The target is acyl carrier protein from a candidate division KSB3 bacterium.

Target sequence: MCCSRHREHAKASEAHETFSREGGGRSVADAALKTQLKEIISKATGGAIAADQIGDDVSLMDLGVDSMAALEVVMELESQFGVSITDMEAGKEAFSSINSLAAFVETNKA

Starting minibinder sequence: NEEEEEEEEERRIIRPIFRGIERIIDDIVRAIAEEGEADEREIRELLFLIKFSALITITKIIRAIRRLNQ

In silico complex, binder last:
């Protein structure tokens, strides 16, 4: 009784939960950005690194993100956010961690 | 869509070219740093950054040539 009234519209709730709950930081918009970035990185590695295995403060190089994967991430960031990483210094900073990458995207997307 | 297809084609062009260059870059950096004076982490960071910079340059060249052909 108590769970069914509001659940009518959530009949595919498990699928919707996956989308909403994984952005489920619910607390800040940058959590959703970090989730997107982790998915982009996972895809760029060909799935070698699962998105949910990527910690926010862990060095992306130490996780196994190589230069080719980094290029693929840059191309996707351009496509999704209009952000460019065009020099080595910016790349070093941005690819230090998910936190660094998210900060870079937020600073440059506007 | 066509923008995603164009980027996929760029990746397909870049990958085999870069694989050929990557080994050369690795050999050059290791030959210079082989004396053991540089820290191994510093060497790995330099390797990553040089390869990344090369990939960005190759991508810019491809895009510039495509722009001229349009």

All structures and binding outcomes here are predictions from a modeled interface, not measurements.

The first trial makes the swap F52L in binder helix 2. The variant's predicted grip on the target is tighter than before. F52 lies against a hydrophobic patch formed by the target's A70, V74, I85, G91 and F95. Leucine keeps A70 and F95, gives up the others and picks up L71, while the binder's F48 gains contact with target F95 and its L49 with target G91. The smaller side chain may let its neighbors settle closer. F52L enters the parent sequence, the best design so far and the basis for each new trial.

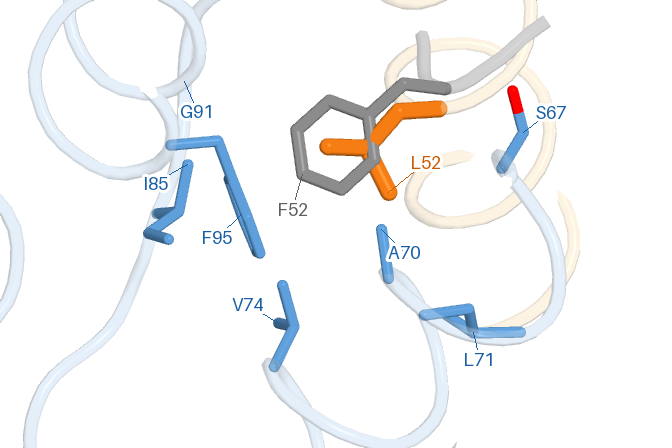
F52L near target A70, L71, V74 and F95, with the old side chain in gray, the new one in orange and the target's residues in blue. Here and below, any dashes link polar atoms that lie close in one sampled model; the description keeps to bonds found in a majority of the models.

The next trial makes the same substitution one helical turn away, F48L. Per the model, it probably impairs recognition of the target severely. F48 rests against the target's M61, D66, S67, A70 and F95, and hydrogen-bonds through its backbone to S67. With leucine here, the model finds no reliable binding arrangement. The broad aromatic ring appears to be an anchor that leucine cannot replace, and F48 stays.

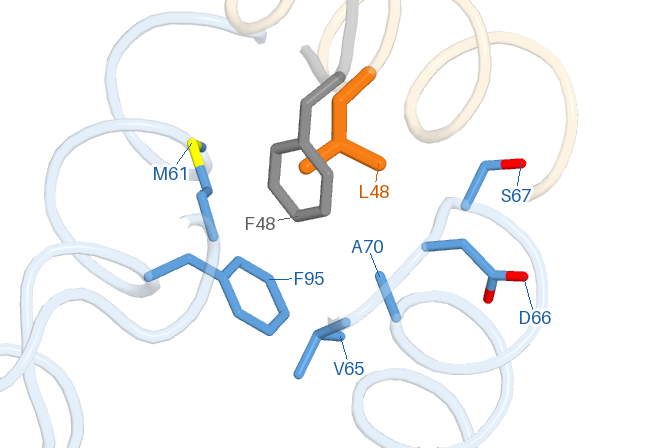
F48L beside target M61, D66, S67, A70 and F95.

E45K and F48K are tried together in helix 2. Basically, the pair pushes predicted binding sharply downward. In the parent sequence, binder E45 lies against target M61, and F48 fills the site next to it. The double variant cannot be placed on the target with confidence. Putting a charge in the ring's largely nonpolar site is a likely cause, although the effect of E45K cannot be separated out. Neither swap is kept.

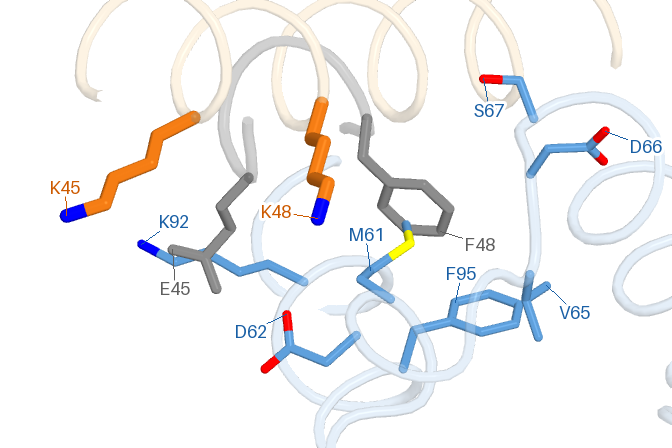
F48K and E45K near target M61, D62, K92 and F95.

Another trial combines E7Q in helix 1 with T59L in helix 2. Against the parent sequence, the pair is predicted to make a better binder. Binder E7 touches target M75 but sits close to the like charge of target E76. Glutamine removes that charge, keeps the contact and hydrogen-bonds to the M75 backbone. Binder T59 only grazes target L71, and leucine brushes both L71 and M75. The binder's L49 and I56 lose their contacts with target G91 and V74, respectively, in this model. Less repulsion and extra nonpolar surface could each contribute, and both swaps join the parent sequence.

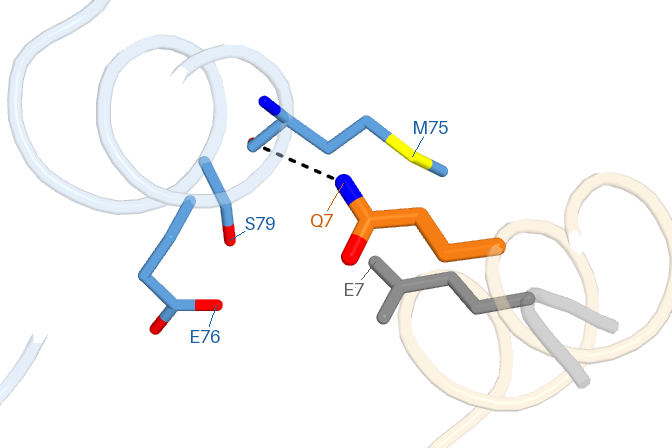
E7Q beside target M75, E76 and S79.

L55V shortens a side chain in helix 2, and the variant's modeled grip is looser than before. L55 spans the target's S67, M68 and L71, whereas valine reaches only L71. The binder's I14 and F18 gain contact with target M68, evidently without making up the difference. Leucine's reach seems to matter here, so L55 stays.

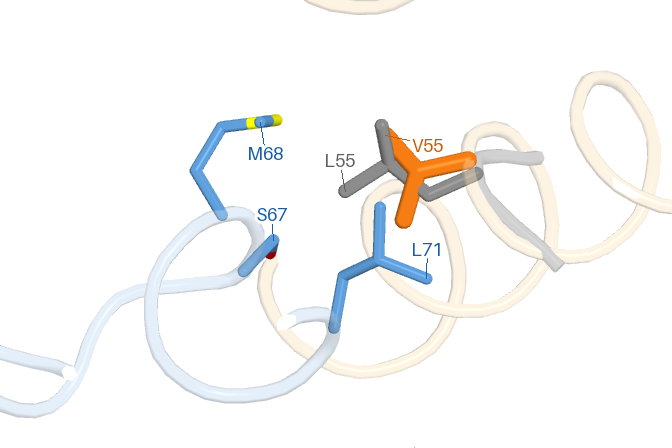
L55V beside target S67, M68 and L71.

R41V and L52I go into helix 2 together. According to the model, they probably weaken recognition of the target by a wide margin. Valine gives up the salt bridge from binder R41 to target D62. Isoleucine keeps target A70 but loses L71 and F95, and binder F48 loses both its packing and its backbone hydrogen bond with target S67. A new contact between binder F18 and target M68 accompanies these losses. Isoleucine branches close to the backbone and may fit this site poorly, but the missing salt bridge could also be responsible. The pair is dropped.

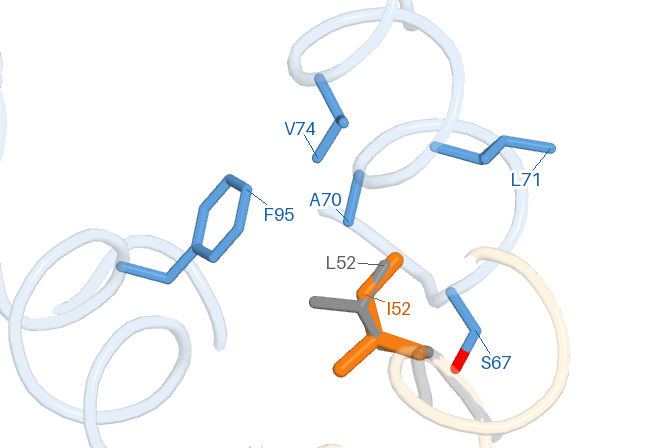
L52I among target S67, A70, L71, V74 and F95.

The next swap, R11L in helix 1, pushes predicted binding upward. R11 lies against the target's E72 and M75 and forms a salt bridge with E72. Leucine keeps both packing contacts without the bridge. Elsewhere, binder E4 gains a salt bridge to target K43, binder E10 meets target M75, and binder R15 meets target M68. A compact nonpolar side chain plausibly suits the methionine surface better, and R15 is still there to pair with target E72. R11L is carried into the parent sequence.

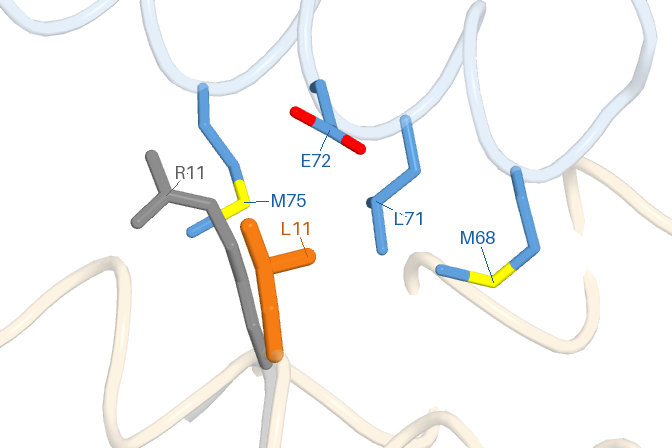
R11L beside target M68, L71, E72 and M75.

Compared with the updated parent sequence, E45Q is predicted to leave binding about the same. Binder E45 now touches the target's M61 and K92 and forms a salt bridge with K92. Glutamine, similar in shape but neutral, keeps the packing and loses the bridge. The charge therefore seems to add little, and the swap is not adopted.

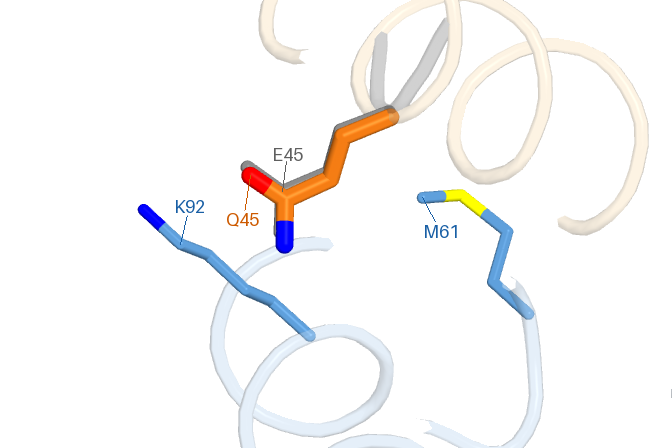
E45Q beside target M61 and K92.

With S53D in helix 2, the predicted grip is essentially no tighter or looser than before. Serine only skims target M88, while aspartate makes fuller contact with it. A carboxylate has little to offer a methionine, which may explain why the added contact brings no gain. S53 stays.

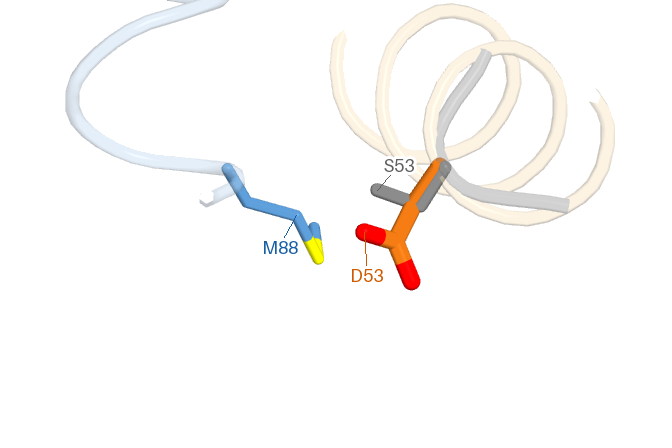
S53D beside target M88.

In the model, E4A probably leaves recognition of the target intact. Binder E4, near the start of helix 1, forms a salt bridge with target K43, and alanine makes no lasting contact. Exposed ion pairs compete with water and often contribute little, as seems to be the case here. The parent sequence retains E4.

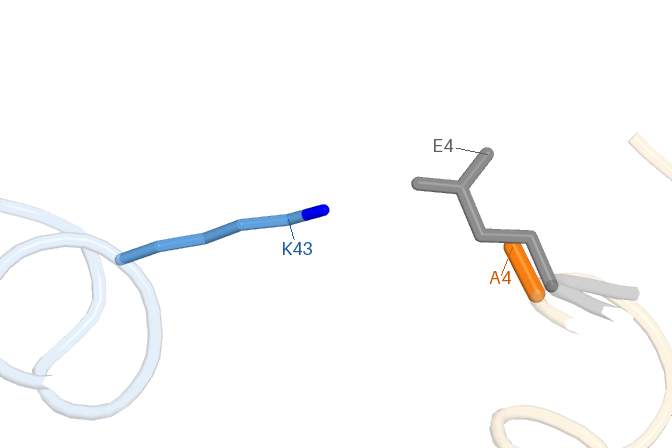
E4A near target K43.

The following trial pairs E4F with R63N, which drives predicted binding steeply downward. Binder E4 loses its salt bridge to target K43, binder R63 in helix 2 loses its bridge to target E78, and neither replacement holds a steady contact. Since E4A is tolerated, losing the K43 bridge alone is an unlikely explanation. The cost could come from losing R63, from introducing a bulky hydrophobic ring at position 4, or from both. Neither swap is kept.

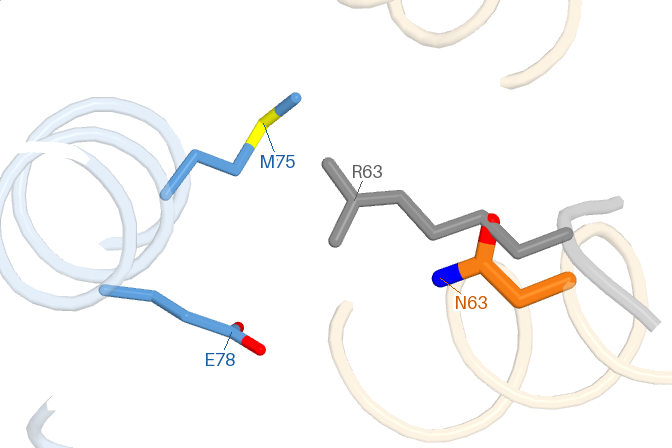
R63N near target M75 and E78.

R44D reverses a charge in helix 2 and is predicted to leave the binder roughly level with the parent sequence. R44 forms a salt bridge with target D62, while aspartate just grazes target M61. This bridge seems dispensable, perhaps because binder R41 can also pair with D62. R44 stays.

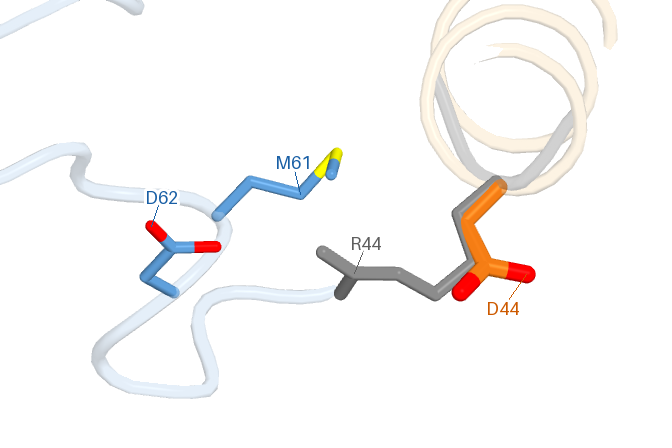
R44D near target M61 and D62.

The E3Q variant's computed grip is about as tight as before. Binder E3, at the tip of helix 1, hydrogen-bonds to target S79, and glutamine does the same. The bond evidently needs no charge, and the swap is not taken forward.

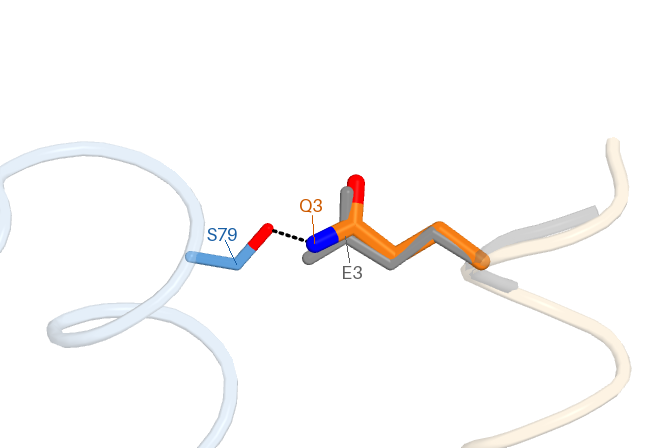
E3Q beside target S79.

Q7H revisits binder position 7, and the model suggests that recognition of the target is largely unaffected. Glutamine and histidine both lie against target M75, and the hydrogen bond seen when glutamine was introduced is absent from the current parent sequence's model. Either mostly neutral, polar side chain seems acceptable near the acidic target E76. Q7 stays.

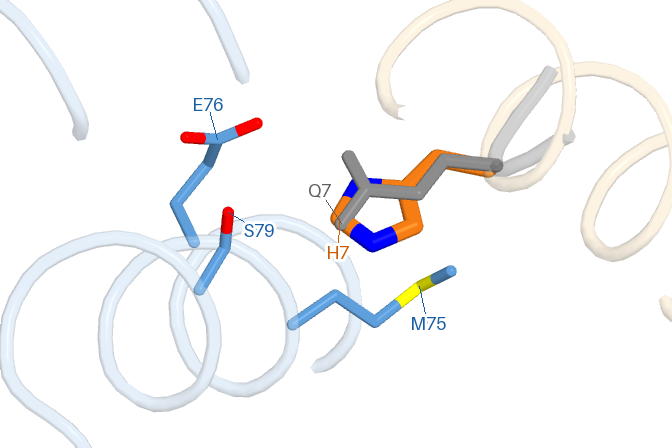
Q7H beside target M75, E76 and S79.

I56L in helix 2 moves predicted binding almost nowhere. I56 touches target V74 in the current model, and leucine keeps that contact and adds L71. Binder E3 also packs against target S79, and binder R41 gains a hydrogen bond to target S59. These additions bring no clear benefit, so the site appears to accept either aliphatic shape. I56 is retained.

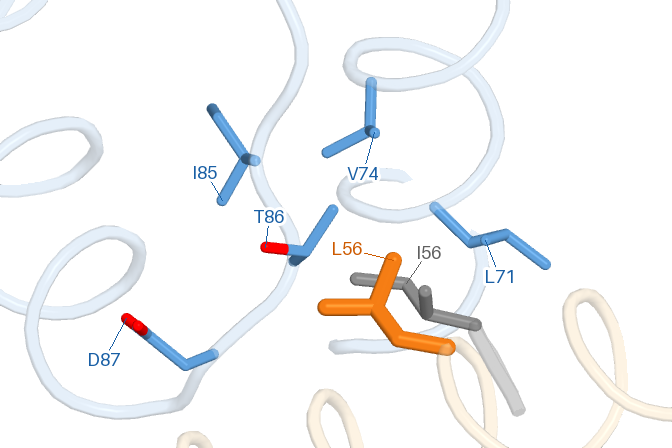
I56L near target L71, V74 and I85.

L11H and F48W are tried together and are predicted to make a far poorer binder than the parent sequence. Histidine keeps leucine's contacts with target E72 and M75. Tryptophan preserves most of phenylalanine's contacts, including the backbone hydrogen bond to target S67, and adds packing on target L60 and a hydrogen bond to the target's V65 backbone. In helix 1, however, binder E4 loses target K43, and binder R15 loses both target M68 and the salt bridge to E72. The larger ring may shift the binder, or polar histidine may undo the advantage of leucine. The trial cannot distinguish these, and both swaps are dropped.

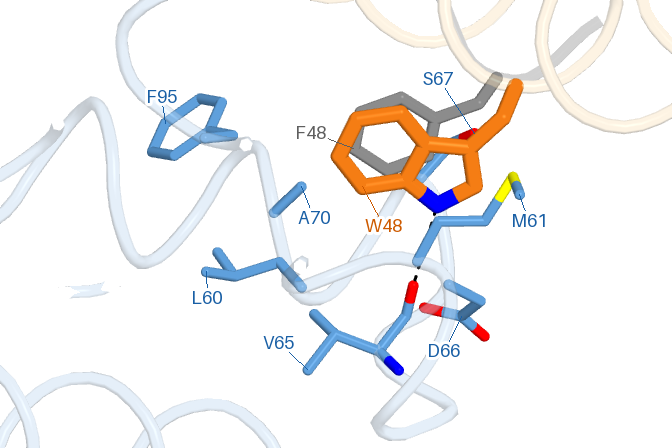
F48W among target L60, M61, V65, S67, A70 and F95.

With E4F and F18R together in helix 1, the expected grip is much looser than before. Position 4 again loses its bridge to target K43. Binder F18 lies against target M68, and arginine keeps that contact but brings a charge to a nonpolar side chain. Binder I14 gains contact with M68, while binder F48 loses its backbone hydrogen bond to target S67. F18R may be a poor chemical match, but E4F appears in both this and an earlier large decline, so the cause is unresolved. Neither is adopted.

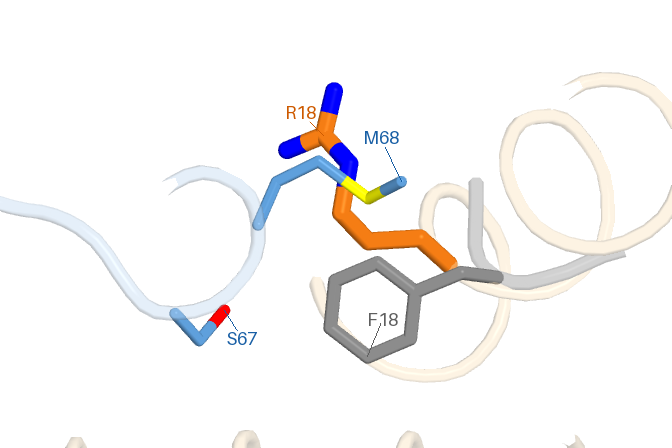
F18R beside target S67 and M68.

L52V is then combined with R63Q. Per the model, the pair probably impairs recognition of the target. Valine trades the target's L71 and F95 for S67 while keeping A70, and glutamine loses the salt bridge to target E78. Binder K60 takes over that bridge, but binder E10 leaves target M75, and binder R15 and R44 lose their bridges to target E72 and D62, respectively. As with isoleucine, early branching at position 52 may prevent a good fit, though R63Q could share the cost. The parent sequence is unchanged.

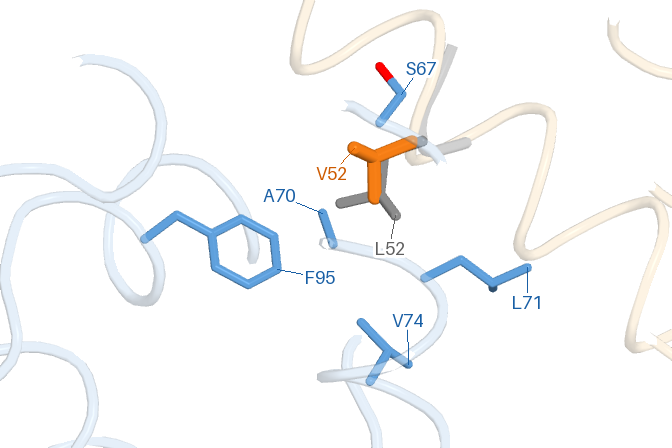
L52V among target S67, A70, L71, V74 and F95.

The best design overall carries E7Q, R11L, F52L and T59L. It has a confidently modeled interface and is predicted to bind far better than the starting minibinder.

Final sequence: NEEEEEQEEELRIIRPIFRGIERIIDDIVRAIAEEGEADEREIRELLFLIKLSALITILKIIRAIRRLNQ

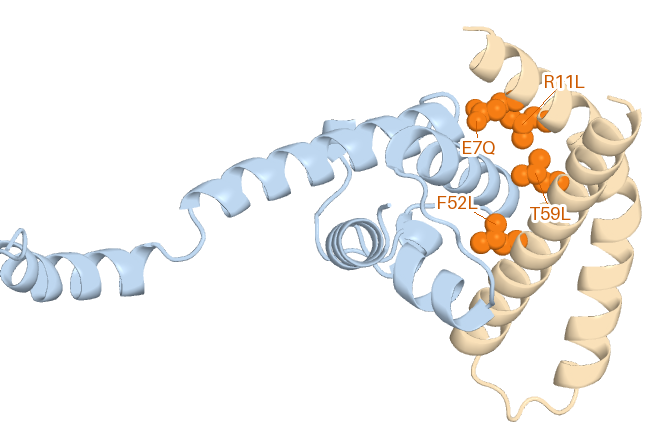
The final complex, with the target in pale blue, the binder in pale orange and the side chains that differ from the start as orange spheres.

The predictions favor a hydrophobic face on binder helix 2, built around F48, L52 and L55. Position 48 does best with phenylalanine against the target's M61, S67, A70 and F95. Position 52 favors leucine over phenylalanine beside target A70, L71 and F95, and position 55 favors leucine's reach to target M68. Position 56 takes isoleucine or leucine. Around target M75, the predictions prefer leucine to arginine at binder position 11, along with the combination of a neutral polar residue at 7 and leucine at 59.

The salt bridges from binder positions 4, 44 and 45 each appear optional. R15, F18, R41 and R63 are prudent to keep, although none is tested alone. The clearest changes to avoid are F48L and L55V. Lysine or tryptophan at 48, isoleucine or valine at 52, histidine at 11 and phenylalanine at 4 also warrant caution, though their poorer predictions all come from paired swaps.